Nanobody substitutions against a Microvirga DUF465 protein

The target is a DUF465 domain-containing protein from Microvirga.

Target sequence: MPKTSNYAYGAYSPELYSVVRETLHRLGDLDYHYAAELGQVETSLSDEEIKKHIKERILAAHQKLRQPYIELLTALRLKHGL

Starting nanobody, numbered sequentially along its chain: EVQLVESGGRLVRTGGSLRLSCAASGFTSSSGVRGWFRQAPGKEREVVAAILWFTGATWHADFVKGRFTISRDNAKNTVYLQMNSLKPEDTAVYYCAAPRGYDFINSGNYAYWGQGTQVTVSS

The predicted pose of the binder on its target:
């Protein structure tokens, strides 16, 4: 493929590509661990009111911690056409 | 081998504050639960608070809600119990503990216990 037809590959510096990959990896890791702990709570806690309370806190923490990664990826997409 | 060591228990006056610490060693996982229990003379151990280690989600028993706060420092592998507005009824040996899984209410689910630290609240 010509250099210009490799736009998606050739337009990105190795440093930019590395930042995007690392950010996606960290976001995926975060999502996996939150889902795993949420699943353990769902199956292990028998008291329904305590379970509801803990699940709500896990979900709120998950949303809060995801936000910086989402904002970074969005900014990179808008700035660099990702 | 997992070890839990409590510290910070002492005599305080009614209305006073105290922070308990629980240093953990031998843990290699960033998951699981840590709990605080207490046992007053002649009574059974009762769960006071718990924290889910990875997410930091917390739970507090109704009898301490608004007065006690569980927290953690991941870098130090340490759990804390901040105890405010202390009452004579809070006098007990406080234990740091870790369950085998995520059912943190029942003391029978706990595999690892510290030696305990005495908290005494005088009138």
């Amino acid at each position: 493929m010509p250099k210009t037809s490799n736009y998606a590959y050739g337009a990105y510096s190795p440093e930019l590509y590395s930042v995007v990959r690392e950010t996606l990896h960290r976001l995926g890791d975060l999502d996996y661990h939150y889902a795993a702990e949420l699943g353990q709570v769902e199956t292990s806690l028998s008291d329904e009111e305590i379970k509801k309370h803990i699940k709500e806190r896990i979900l709120a923490a998950h949303q809060k911690l995801r936000q910086p990664y989402i904002e970074l990826l969005t900014a990179l997409r808008l700035k660099h056409g990702l | 081998e997992v070890q839990l060591v409590e510290s910070g228990g002492r005599l305080v006056r009614t209305g006073g504050s105290l922070r308990l610490s629980c240093a953990a060693s031998g843990f290699t996982s960033s998951s699981g639960v840590r709990g605080w229990f207490r046992q007053a003379p002649g009574k059974e151990r009762e769960v006071v608070a718990a924290i889910l280690w990875f997410t930091g989600a917390t739970w507090h028993a109704d009898f301490v809600k608004g007065r006690f706060t569980i927290s953690r420092d991941n870098a130090k592998n340490t759990v804390y119990l901040q105890m405010n507005s202390l009452k004579p009824e809070d006098t007990a040996v406080y234990y740091c503990a870790a369950p085998r899984g995520y059912d943190f209410i029942n003391s029978g689910n706990y595999a690892y216990w510290g030696q305990g630290t005495q908290v005494t609240v005088s009138s």

Every structure and every effect on binding described here comes from computation, not from experiment.

What do G32A, F54L and D103E do to the starting design? Predicted affinity falls sharply. Before the change, Phe54 in CDR2 rests against target His33 and Tyr34, Gly32 in CDR1 grazes target Glu37, and Asp103 in CDR3 skims target Ser44, Leu45 and Ser46. The variant cannot be placed reliably on the target, and the effects of its substitutions cannot be separated. The starting design remains the current lead.

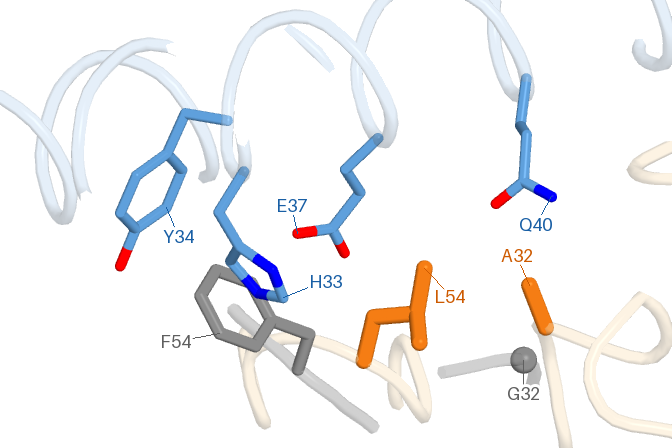
F54L and G32A near target His33, Tyr34 and Glu37, with old side chains in gray, new ones in orange and target residues in blue. The close-ups each come from a single predicted structure, whose polar contacts are dashed; the text counts only contacts that most of the models share.

How do S31I, F54G and T55S fare? The modelled interface improves, and this variant becomes the current lead. Gly54 trades the ring's packing for a backbone hydrogen bond to target Glu37, while Ser55 keeps threonine's hydrogen bonds to that glutamate and its contacts with target Tyr34 and Ile58. Binder Tyr102 loses its own hydrogen bond to Glu37, and position 31 has no steady contact in either form. Smaller residues may let CDR2 settle better against the helix, though no single substitution can take the credit.

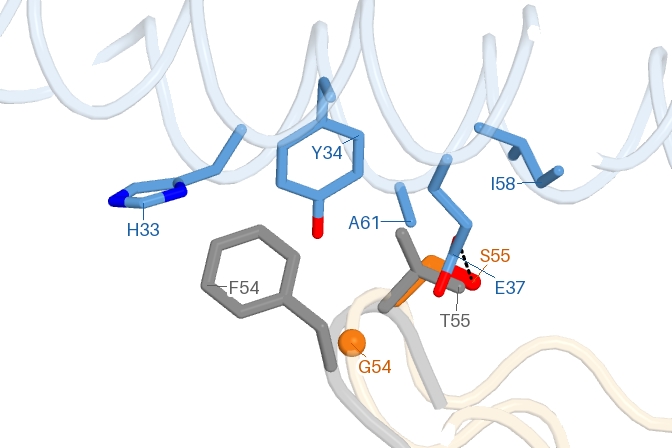
T55S and F54G with target His33, Tyr34, Glu37 and Ile58.

What follows from D103G alone? The modelled interface deteriorates greatly. In the current lead, Asp103 lies against Leu45 in a target loop, whereas the glycine variant has no dependable binding position. Glycine removes the side chain and its charge, and may also leave CDR3 too flexible.

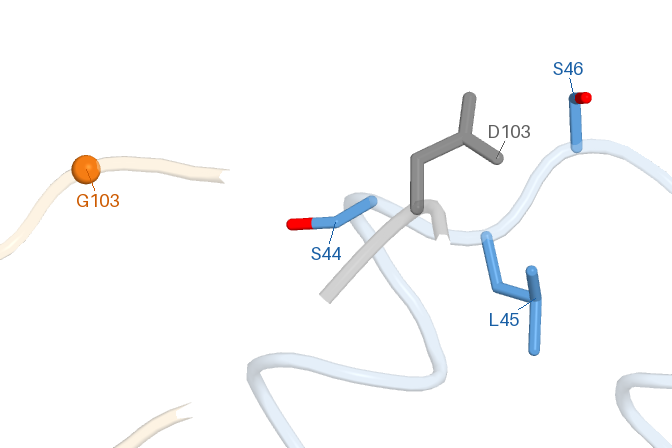
D103G, overlaid on the earlier pose, beside target Ser44, Leu45 and Ser46.

What is the effect of Y102S? Predicted affinity falls steeply. Tyr102 in CDR3 lies across target Glu37, Gln40 and Val41, and with serine the nanobody's placement becomes uncertain. Serine keeps a hydroxyl but is probably too small to cover this stretch of helix.

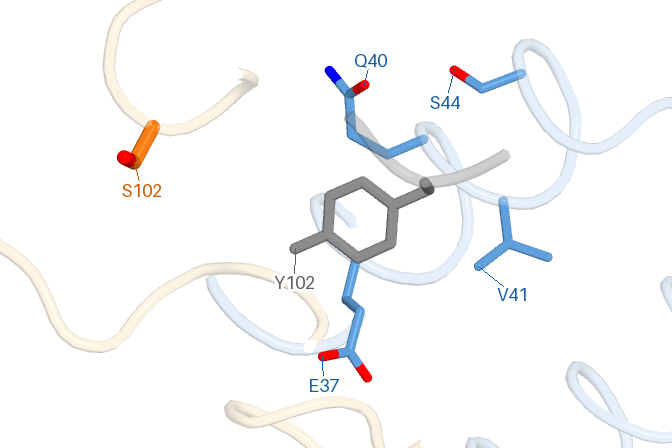
Y102S, overlaid on the earlier pose, with target Glu37, Gln40 and Val41.

How does the pair T58L and Y102Q compare with the current lead? The modelled interface deteriorates severely. Binder Thr58 only brushes target His53, Ile54 and Arg57, while Tyr102 offers the helix a flat ring that glutamine lacks. No reliable complex emerges. Losing that ring is a plausible cause, given the previous round, but Leu58 may contribute.

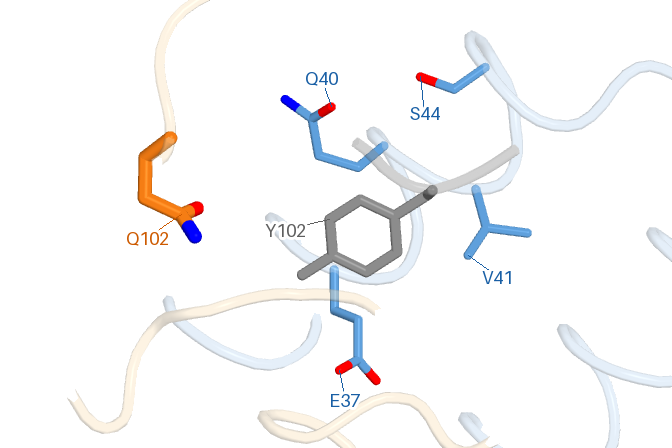
Y102Q, set on the earlier pose, near target Glu37, Gln40 and Val41.

What happens with Y102I? Predicted affinity falls, though less than with serine. The tyrosine's contacts with target Glu37, Gln40 and Val41 give way to an uncertain arrangement. Hydrophobic bulk may compensate in part, but a branched aliphatic side chain seems a poor match for the surface that tyrosine covers.

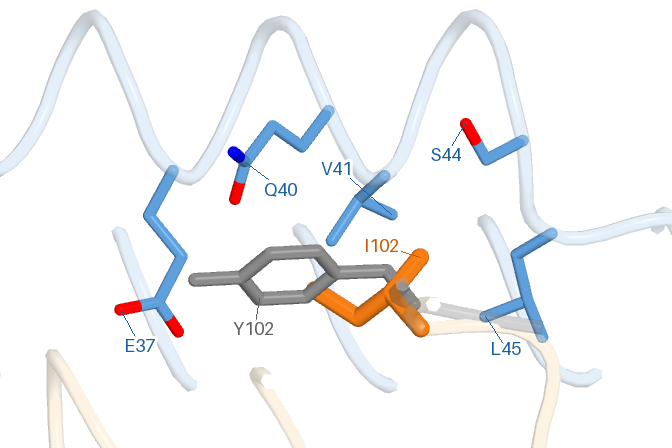
Y102I with target Glu37, Gln40, Val41 and Ser44.

Where do F104M and I105V take the design? The modelled interface deteriorates greatly. Binder Phe104 nestles against target Leu45, Ile50 and Ile54, and binder Ile105 also meets Ile50. Both replacements are hydrophobic, yet the variant has no clear placement. This patch may need a particular shape, since methionine is more flexible than phenylalanine and valine is shorter than isoleucine.

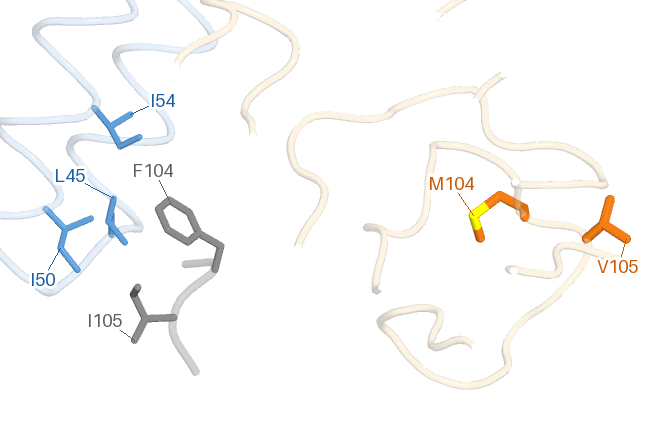
F104M and I105V, overlaid on the earlier pose, with target Leu45, Ile50 and Ile54.

What about D103H with F104W? Predicted affinity falls a long way. Asp103 and Phe104 both touch target Leu45 in the current lead, but the contacts of their replacements cannot be established. Tryptophan may be too bulky for the hydrophobic patch, although losing the aspartate could be enough to explain the result.

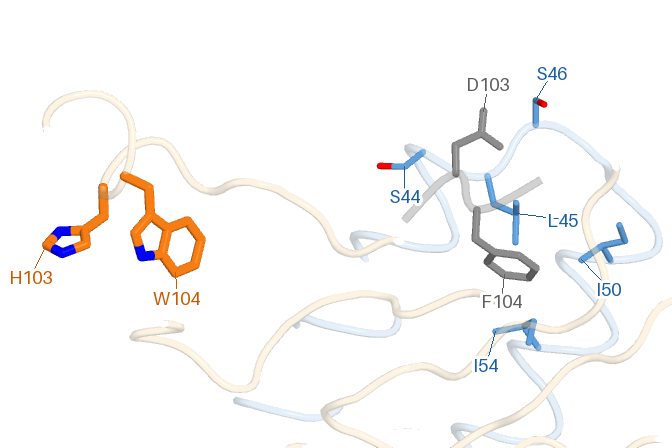
F104W and D103H, set on the earlier pose, near target Ser44, Leu45, Ile50 and Ile54.

How does the design respond to S55H and Y102L? The modelled interface deteriorates sharply, leaving no trustworthy pose. Ser55 hydrogen-bonds to target Glu37 while sitting against target Tyr34 and Ile58, where histidine may not fit. Leucine also removes the aromatic ring at binder position 102, so either substitution could be responsible.

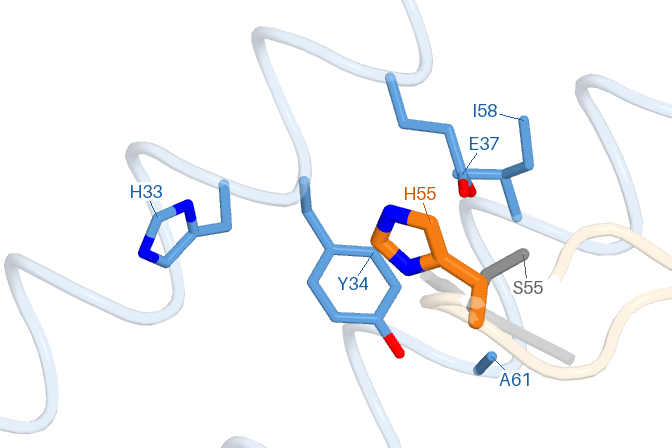
S55H, overlaid on the earlier pose, among target Tyr34, Glu37 and Ile58.

What comes of W53Y and S55D? Predicted affinity falls heavily. Binder Trp53 makes only glancing contact with target Glu37, whereas Ser55 hydrogen-bonds to it. Aspartate would put a negative charge beside that glutamate, so repulsion is a reasonable inference, but there is no reliable structure or single substitution to confirm it.

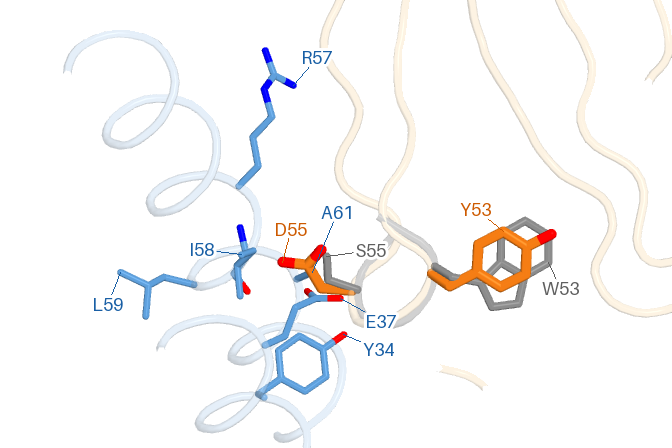
S55D and W53Y, set on the earlier pose, with target Tyr34, Glu37 and Ile58.

How do G54F, S55G and Y102F perform together? The modelled interface deteriorates greatly. Gly54 and Ser55 both hydrogen-bond to target Glu37 in the current lead, and Tyr102 lies against it. This round restores bulk at position 54 and strips the hydroxyls from positions 55 and 102, perhaps disrupting the fit around that glutamate. The new contacts are unresolved.

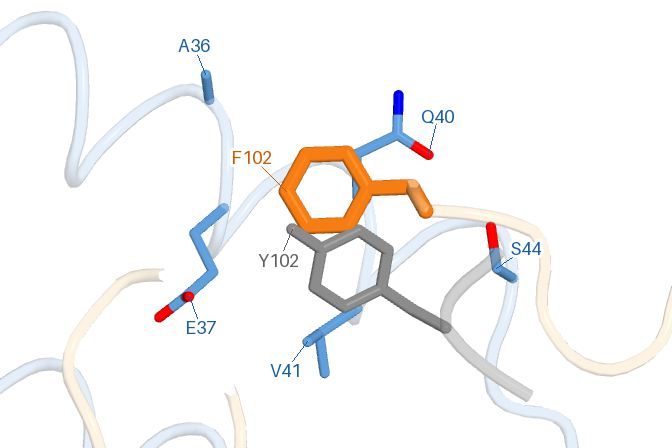
Y102F, overlaid on the earlier pose, beside target Glu37, Gln40 and Val41.

What does A111D do? Predicted affinity rises, and the substitution joins the current lead. Neither alanine nor aspartate at this CDR3 position makes steady contact with the target, so the contacts do not explain the gain. An effect on loop shape or overall charge is possible.

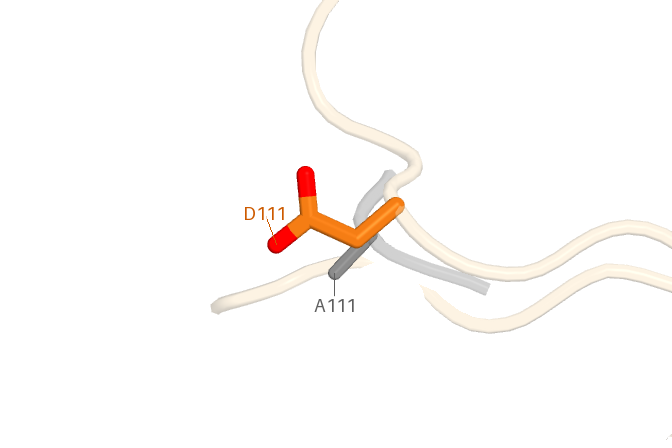
A111D, with no target residue close enough to be drawn.

What results from V33T, G54S and P99A? The modelled interface is essentially unchanged, and the current lead stays. Ser54 makes the same backbone hydrogen bond to target Glu37 as glycine, which suggests there is room for a small side chain. Binder positions 33 and 99 have no lasting target contact before or after.

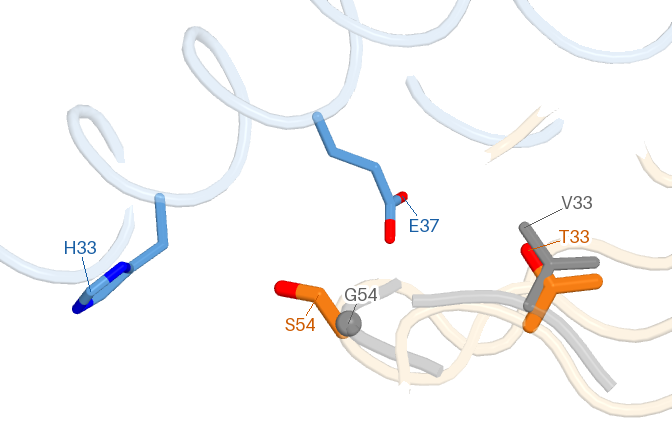
G54S and V33T with target His33 and Glu37.

How does D103N fare? Predicted affinity falls sharply. Asp103 only skims target Ser44, Leu45 and Ser46, yet the similarly sized asparagine leaves the nanobody without a dependable placement. Such light contacts do not account for the loss. Together with D103G, this suggests that the carboxylate matters, perhaps through electrostatics or by holding CDR3 in shape.

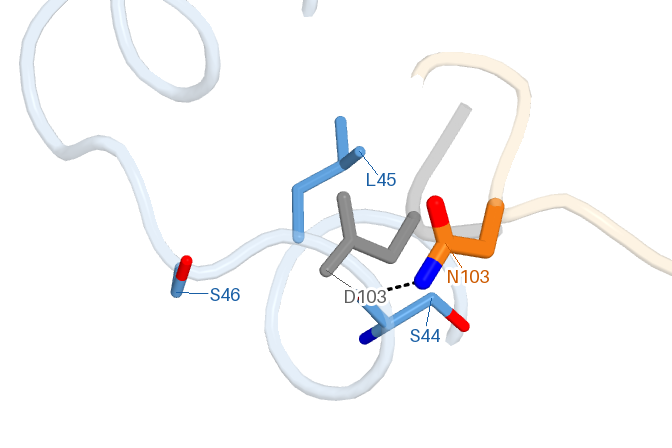
D103N beside target Ser44, Leu45 and Ser46.

What happens when T58E accompanies P99A? The modelled interface improves, and both are carried into the current lead. Where Thr58 only brushes target Ile54 and Arg57, Glu58 forms a salt bridge with Arg57 and a backbone hydrogen bond to target His53. Binder position 99 still has no steady contact. The longer, acidic side chain is a plausible source of the gain, although it is not tested alone.

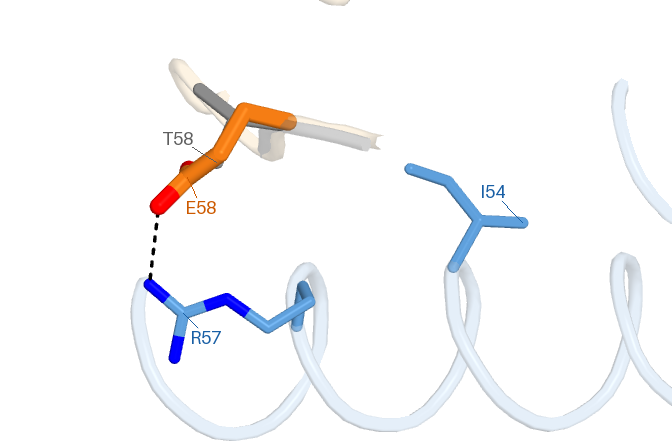
T58E with target Ile54 and Arg57.

What is the outcome of W59T and D103T? Predicted affinity falls steeply, and the binding position becomes uncertain. Trp59 in CDR2 spreads over target Ile50 and His53, a surface threonine is unlikely to cover. The round also removes Asp103 from beside target Ser44 and Leu45, so the tryptophan's share of the loss is unknown.

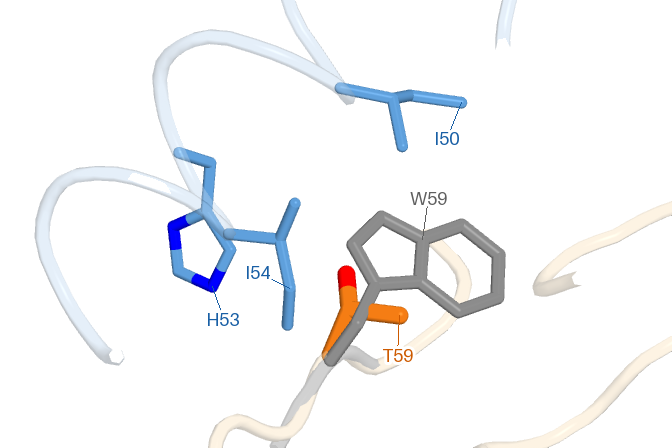
W59T, overlaid on the earlier pose, with target Ile50, His53 and Ile54.

How do E58T, S107E and G108D compare with the current lead? Predicted affinity holds about level, and they are not kept. Thr58 retains the backbone hydrogen bond to target His53 but loses the salt bridge to target Arg57. Binder positions 107 and 108 make no steady contact in either form. Either the bridge is worth little, or the added negative charges offset its loss indirectly.

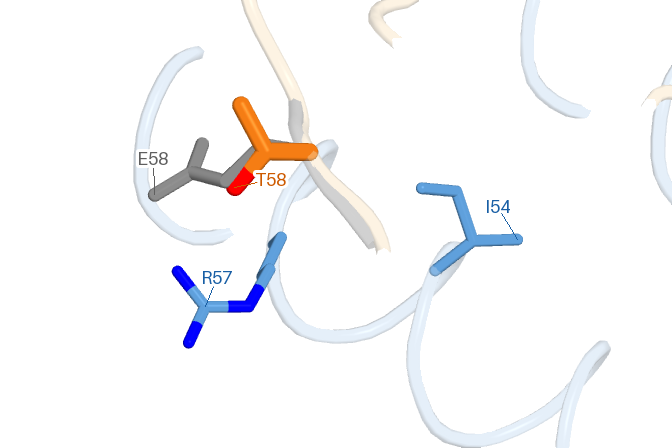
E58T near target Ile54 and Arg57.

What do S55K and D103H bring? The modelled interface deteriorates severely, with no reliable arrangement of the two proteins. Lysine is probably too long for the site where Ser55 hydrogen-bonds to target Glu37 and touches target Ile58. Replacing Asp103, next to target Ser44 and Leu45, could equally account for the result.

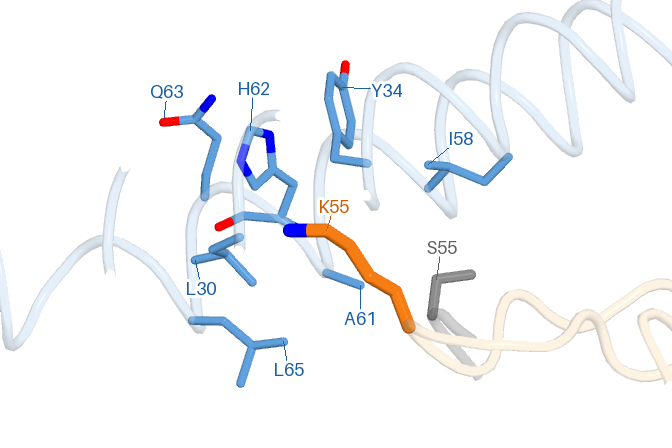
S55K, set on the earlier pose, among target Tyr34, Ile58, Ala61 and His62.

What is the effect of G54P, E58T and N106S? Predicted affinity falls. Proline, which has no backbone NH, rests against target Glu37 without glycine's hydrogen bond. Thr58 keeps the backbone bond to target His53 but exchanges the salt bridge with target Arg57 for a hydrogen bond, and position 106 has no steady contact either way. Binder Tyr102 and Asp103 gain packing against target Glu37 and Leu45, respectively, apparently too little to offset the polar losses.

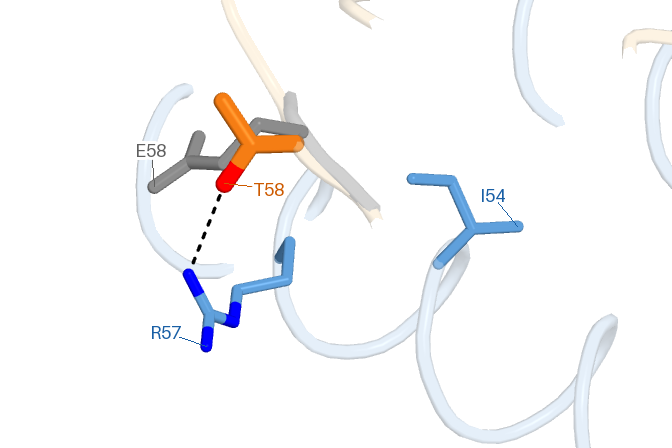
E58T beside target Ile54 and Arg57.

The best design overall is the one formed by adding T58E and P99A, and it also carries S31I, F54G, T55S and A111D. Its predicted affinity is far above that of the start, and its interface is modelled with moderate confidence.

Final sequence: EVQLVESGGRLVRTGGSLRLSCAASGFTSSIGVRGWFRQAPGKEREVVAAILWGSGAEWHADFVKGRFTISRDNAKNTVYLQMNSLKPEDTAVYYCAAARGYDFINSGNYDYWGQGTQVTVSS

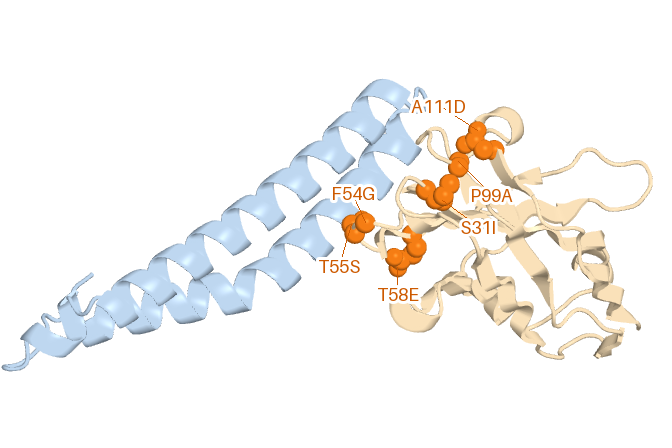
The whole final complex, with the target in pale blue, the binder in pale orange and side chains that differ from the start as orange spheres.

The predictions favor a binder that covers the target's hydrophobic residues with large nonpolar side chains. Binder Phe104 and Ile105 meet the patch formed by target Leu45, Ile50 and Ile54, and binder Trp59 covers target Ile50 and His53. Binder Leu52 and the smaller Ala57 both lie against target Ile54 and Ile58. At binder position 102, beside target Gln40, tyrosine is preferred to serine or isoleucine.

Around target Glu37, the predictions favor small residues that can hydrogen-bond: glycine or serine at binder position 54, and serine at 55. They also favor aspartate at 103 and 111, for reasons the contacts leave open, and more tentatively glutamate at 58, opposite target Arg57. The clearest things to avoid are replacing Asp103 or Tyr102. Evidence from combined substitutions also argues against proline at 54, bulky or charged residues at 55, and reshaping the hydrophobic side chains at 59, 104 and 105.